# Mutations in a nanobody against monooxygenase YcnE

The target, monooxygenase YcnE from unclassified Methanosarcinaceae: MFIVLAQFKIKPGTKDEFIRLAGPLVMGSRAEVGCLSYELFESTERENVLIIVEKWIDRAVFENHVATAHFEIFGKTAGPLLIEERDVRMYPAYEECQ

The starting nanobody, numbered sequentially along the chain: QVQLVESGGGLVQAGGSLRLSCAASGRTSGIKYSGWFRQAQGKEREFVATITSIGGSTYYTNSVKGRFTISRDDATNTVYLQMNSLKPEDTAIYYCAAVGWGLPLSGISANNFLYWGQGTQVTVSS

This is the structural model for those sequences.
Amino acid sequence: MFIVLAQFKIKPGTKDEFIRLAGPLVMGSRAEVGCLSYELFESTERENVLIIVEKWIDRAVFENHVATAHFEIFGKTAGPLLIEERDVRMYPAYEECQ
Amino acid sequence: QVQLVESGGGLVQAGGSLRLSCAASGRTSGIKYSGWFRQAQGKEREFVATITSIGGSTYYTNSVKGRFTISRDDATNTVYLQMNSLKPEDTAIYYCAAVGWGLPLSGISANNFLYWGQGTQVTVSS
């Protein structure tokens, strides 16, 4: 399993626009082969901080994801709303079988 | 997809120099940051240097400042690490890495990078 945590710090007053721009990204990502989950959350304590929590079958599937139109369009259109570059962390992980 | 291939590693005496190369292929136009990491035996992979694809801005870990220089050649999609005044402590496997979006303002680590080379061994003898 390949886990990705993408954190965004956005300009005050832009949260509704950011969430709107993220809609096609989230829906497109969930439709990709090998996407196990893809969810956008907002921080309850830090205003204007959001995170996408992503689970993928493996690194190769995630590499296909970052080449998609919905990923590239989101990067271009949401970029101006950020106060700093996004903090994306990637973790190879093993899931225990039950 | 992006493939990275390192070259230029080897054995060198303390005080010597080596130049590492990292050739990128595939969807290289999406690369925003390229960098070098190193891993000494029994240690975690540590950040060495980064360079931006646009503007050529560089950043180095403190232990290599003034001795190592990261550069890039856009015509060949190649990133270099010039290593001067080498010390036995620089002995490690050196990895090329790249990412297409951004890096945090502080705390750059291996898990910020998506694309990796297979590594090249650098051994500095006393």

All structures and binding effects here are predictions from modelled interfaces, not measurements.

1. W101S replaces a CDR3 tryptophan that lies against the target's F62, V66, F71, R86, V88 and M90. The mutation yields a binder predicted to grip far less firmly than the starting design, which remains our working design. No reliable pose emerges. The indole bridges a largely hydrophobic surface between helix and strand, and a small polar serine probably leaves that surface uncovered.

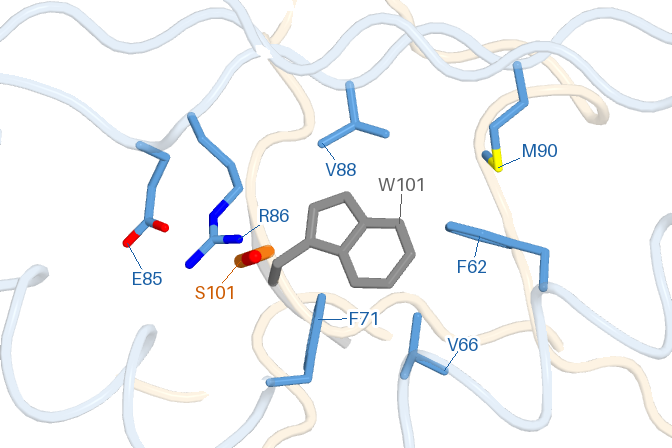
W101S beside target F62, V66, F71, V88 and M90, with the old side chain gray, the new one orange and the target's residues blue. Throughout, dashed lines are the polar contacts of just the one model drawn; the text goes by what most predictions agree on, which may be fewer bonds.

2. W101I/N111W changes the same tryptophan along with CDR3's N111, which rests against and hydrogen-bonds to target R89 and Y91, and pairs backbone to backbone with M90. If tested, this mutant should come out far behind the working design. Its placement is uncertain. Isoleucine may be too small to stand in for the indole, and tryptophan too bulky beside the strand, but we cannot separate the two.

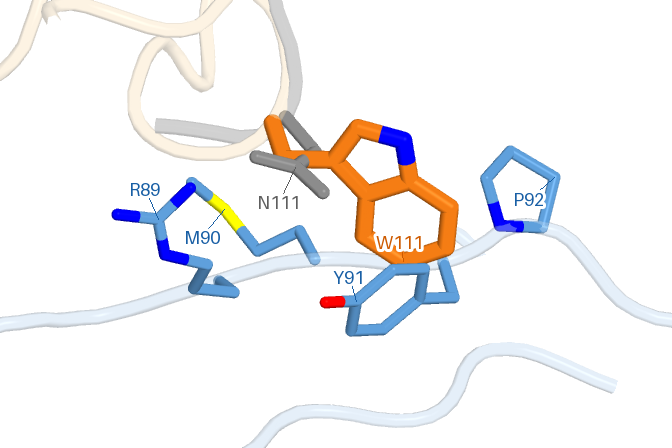
N111W, overlaid on the working design's pose, near target R89, M90 and Y91.

3. L103A/L114V shortens two CDR3 leucines. L103 only grazes target E85 and R86, whereas L114 nestles against F62, E63 and M90 and hydrogen-bonds to R59 through its backbone. The computed verdict is greatly reduced binding. The model cannot dock the mutant convincingly. Valine's shorter reach is a plausible cause, though the alanine may matter too.

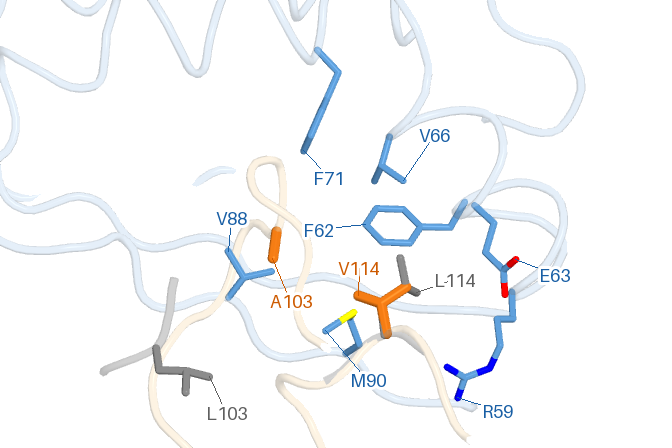
L114V and L103A, overlaid on the working design's pose, with target R59, F62, E63 and M90.

4. Y33D alters a CDR1 tyrosine that leans on target E85 and hydrogen-bonds to it. This yields a binder expected to hold the target much more weakly than the working design. There is no dependable pose, but the chemistry suggests a reason: aspartate gives up the ring and brings a negative charge toward a glutamate.

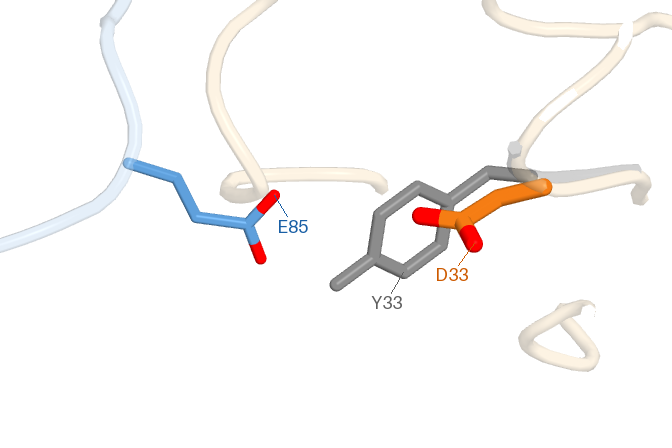
Y33D, overlaid on the working design's pose, near target E85.

5. L103E/P104V changes the lightly engaged L103 and its neighbour P104, which sits against target D87. This mutant is predicted to finish far behind the working design. E103 just brushes target E85, V104 finds no lasting contact, and the binder's N112 loses its hydrogen bond to D87. Removing the proline may loosen the loop, and an added carboxylate is probably unwelcome near these acidic residues.

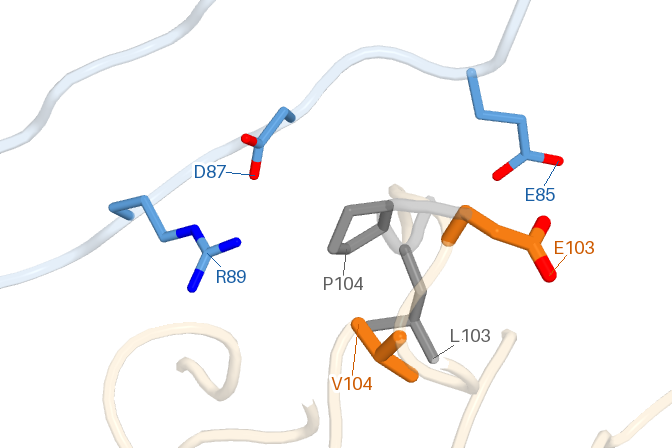
L103E and P104V with target E85, D87 and R89.

6. L105I/L114I swaps two leucines for their isomer, with L105 lying against target E84 and L114 against F62, E63 and M90. The predicted verdict is sharply reduced binding. No trustworthy pose is found. Hydrophobicity hardly changes, so I suspect shape: branching next to the backbone may fit poorly at either position or both.

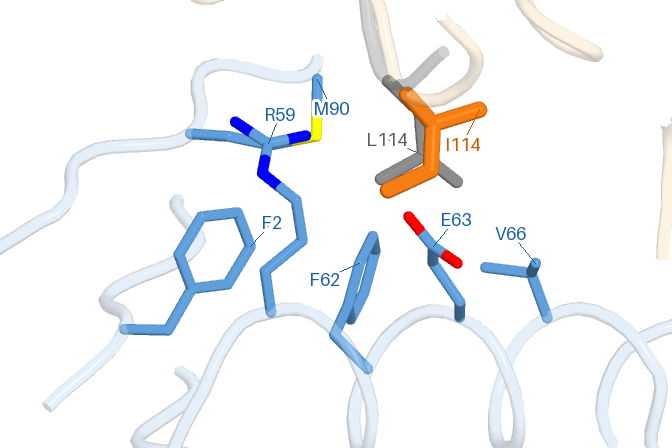
L114I among target R59, F62, E63, V66 and M90.

7. R27L/F113E removes a CDR1 arginine that contacts target A67 and forms a salt bridge with E72, plus a CDR3 phenylalanine that skims R59 and M90. The pair yields a binder with a far weaker modelled grip than the working design. Its position on the target is unresolved. The lost salt bridge could be responsible, as could a charge where the aromatic ring may have supported the loop.

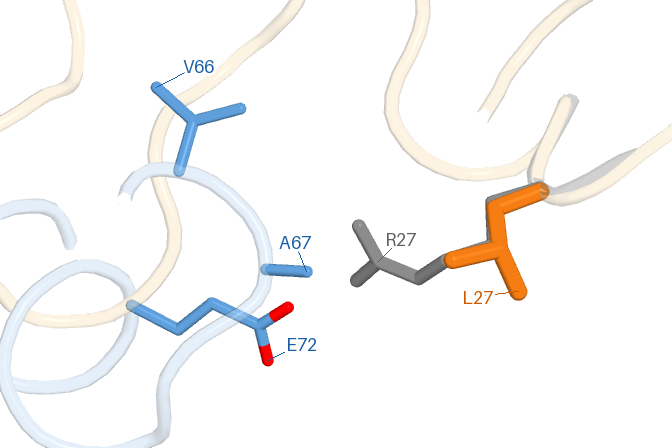
R27L, overlaid on the working design's pose, near target V66, A67 and E72.

8. L103N changes only the leucine at the fringe of target E85 and R86. In a test, it should fall behind the working design. The asparagine still grazes E85, so the contacts explain little. Perhaps leucine's nonpolar bulk helps hold CDR3 in shape.

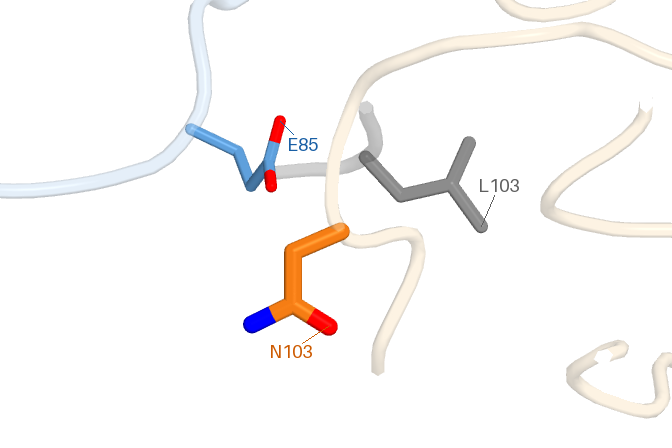
L103N beside target E85.

9. N112Q lengthens a CDR3 asparagine that hydrogen-bonds to target D87 and the backbone of V88. The computed verdict is improved binding, and this mutant becomes the working design. Q112 gives up those hydrogen bonds and lies against target R89 instead. The extra methylene may let it settle along the arginine, while the original bonds may have gained little over bonds to water.

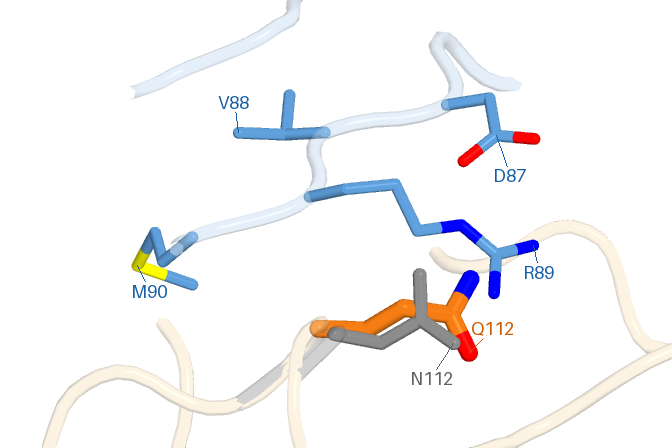
N112Q with target D87, V88, R89 and M90.

10. N111R/F113N replaces N111, which contacts target R89 and hydrogen-bonds to M90 and Y91, and F113, only marginally in touch with R59 and M90. This yields a binder predicted to hold on far less firmly than the working design. The pose cannot be pinned down. An arginine next to target R89 could be repelled, and losing the phenylalanine could unsettle the loop.

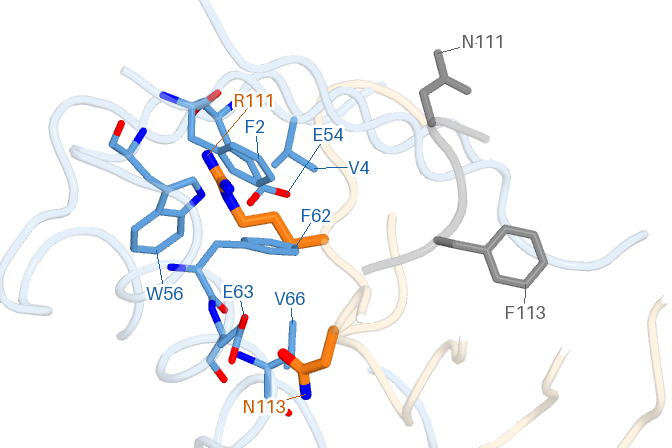
N111R and F113N, overlaid on the working design's pose, with target residues including W56, F62, E63 and V66.

11. G100R/Q112N puts arginine at a CDR3 glycine with no regular target contact and returns Q112, which lies against target R89, to asparagine. If tested, it should trail the working design by a wide margin. R100 only brushes target V66 and E72, and N112 regains the bond to the V88 backbone but not to D87. Undoing N112Q probably accounts for some of the loss, and a large side chain next to the binder's W101 may add strain.

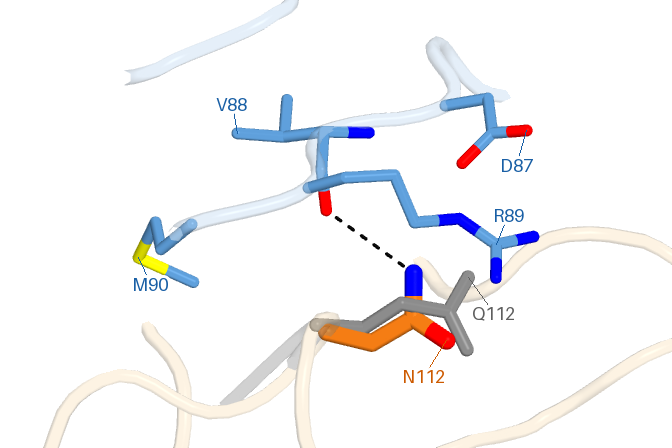
Q112N with target D87, V88, R89 and M90.

12. S53W/G102R enlarges S53 in CDR2, which has no consistent target contact, and G102 in CDR3, which grazes target E85 and R86. The predicted verdict is essentially unchanged binding, so neither is kept. W53 still makes no stable contact, while R102 settles against E85 without a salt bridge. Both sites appear to have room for bulk, with no net benefit from this pair.

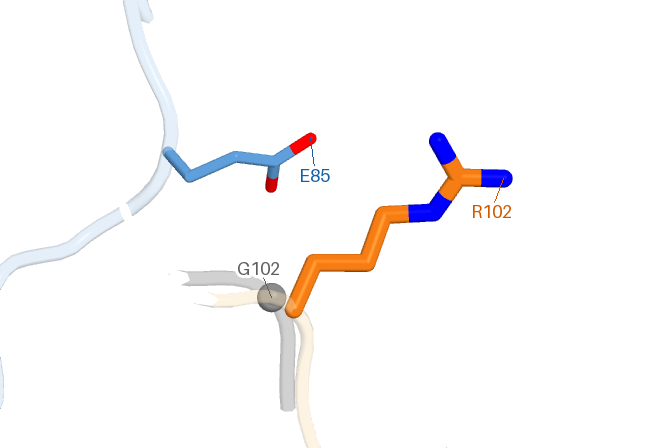
G102R beside target E85.

13. S106R changes a CDR3 serine that has no persistent contact with the target. It yields a binder expected to grip about as firmly as the working design, which stays as it is. R106 forms a salt bridge with target E84 but also approaches K9, so attraction and repulsion may roughly cancel.

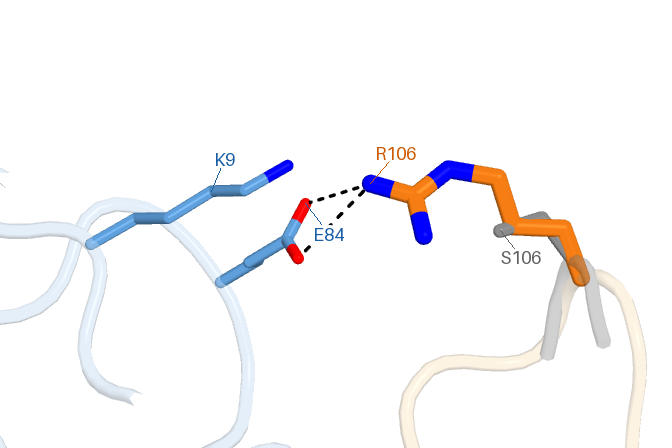
S106R with target K9 and E84.

14. L114H/Y115L alters L114, which in the working design contacts target F62, E63, V66 and M90, and Y115, which rests on E63. The mutant is predicted to land far behind the working design. H114 keeps the backbone bond to R59 and the contact with M90 but loses the rest, and L115 scarcely reaches E63. The binder seems to need close packing on this helix, though the blame cannot be divided.

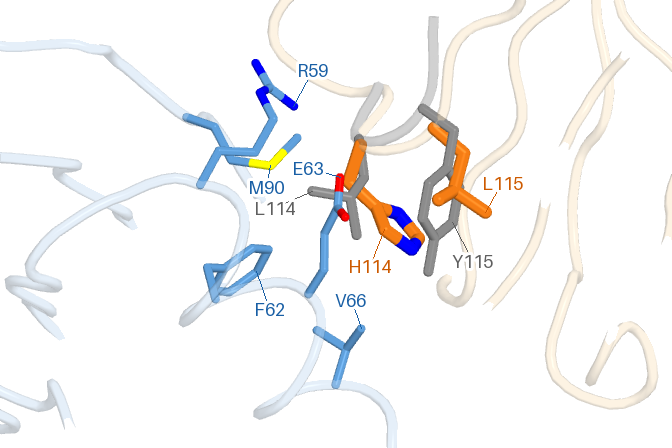
L114H and Y115L with target R59, F62, E63, V66 and M90.

15. R27P removes the binder's contact with target A67 and its salt bridge to E72. The computed verdict is about the same binding, and the working design retains R27. Proline makes no lasting target contact, so that salt bridge looks dispensable. This turns suspicion toward F113E in mutant 7, although that mutation was never tried alone.

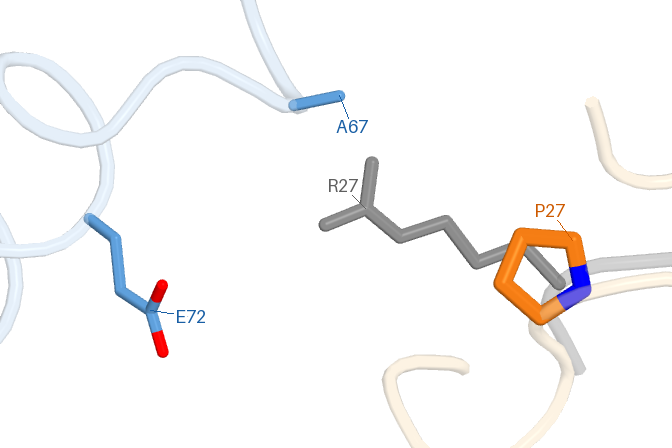
R27P near target A67 and E72.

16. S109G/L114P removes a CDR3 hydroxyl that hydrogen-bonds to target R89, together with the leucine lying on F62, E63, V66 and M90. It yields a binder whose predicted hold is far weaker than the working design's. No credible pose appears. Proline would restrict the backbone and cover less of the hydrophobic patch, while glycine may loosen the loop; either could be costly.

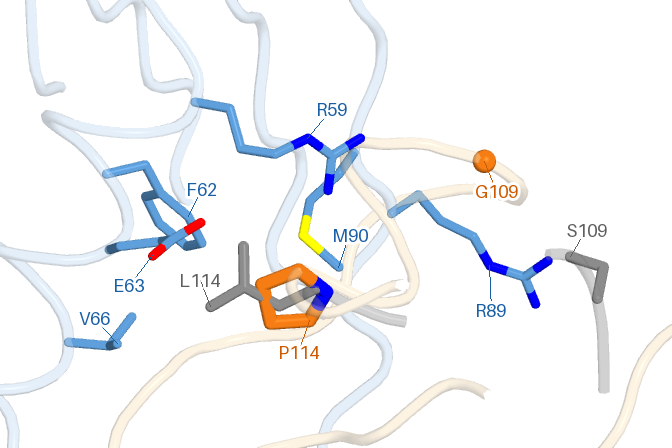
L114P and S109G, overlaid on the working design's pose, with target R59, F62, E63, V66, R89 and M90.

17. L105P/S106R changes adjacent CDR3 residues, neither of which holds a regular target contact in the working design. If tested, this mutant should come out ahead, and it becomes the working design. P105 grazes target E84 and R106 grazes R89, hardly enough to explain the gain. Since S106R alone was neutral, the proline or the combination is the likely cause, perhaps by stiffening the loop in a favourable shape.

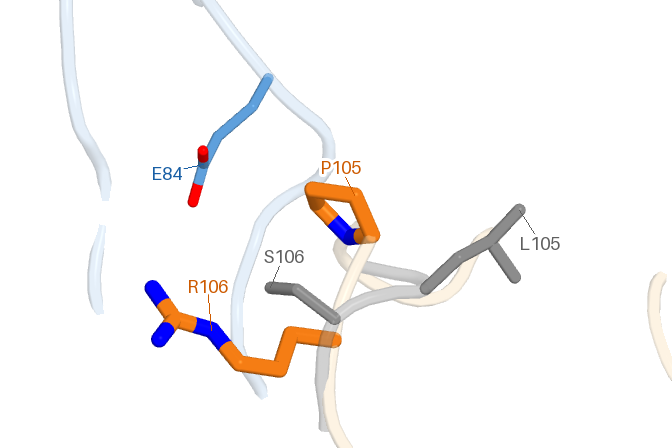
L105P and S106R near target E84.

The best design overall carries L105P/S106R/N112Q. It is predicted to bind far better than the starting nanobody, with a confidently modelled interface.

Its sequence: QVQLVESGGGLVQAGGSLRLSCAASGRTSGIKYSGWFRQAQGKEREFVATITSIGGSTYYTNSVKGRFTISRDDATNTVYLQMNSLKPEDTAIYYCAAVGWGLPPRGISANQFLYWGQGTQVTVSS

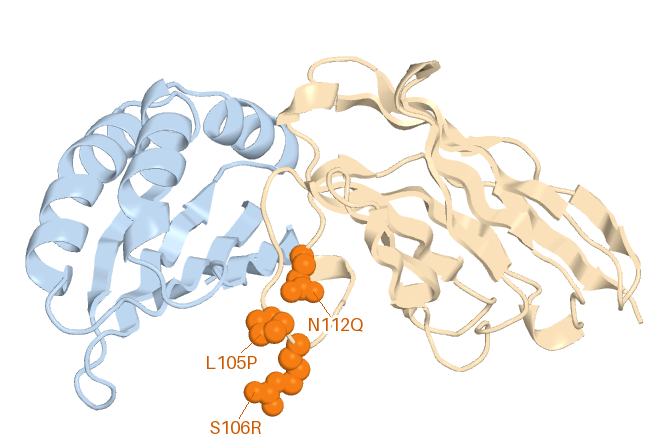
The whole final complex, with the target pale blue, the binder pale orange and the side chains that differ from the start as orange spheres.

The predictions favor a binder whose CDR3 covers the hydrophobic surface between the target's helical F62, V66 and F71 and its strand residues V88 and M90. That calls for a large aromatic at binder position 101, the clearest requirement, and probably leucine at 114, with Y115 resting on target E63. Every replacement of L114 fared badly, though always alongside another mutation.

Along the target strand from D87 to Y91, the models favor neutral polar side chains: S109 and N111 for hydrogen bonds, and glutamine over asparagine at 112, lying against target R89. Within the loop they favor L103, P104 and the P105/R106 pair, and probably F113, perhaps mostly for the shape these residues maintain.

The changes to avoid are shrinking W101, making L103 polar and putting acidic residues near target E85, as with Y33D. Bulky replacements for the binder's G100 and N111 are also suspect. Salt bridges at the rim appear to offer little, since neither gaining one to target E84 nor losing one to E72 appreciably shifts predicted binding.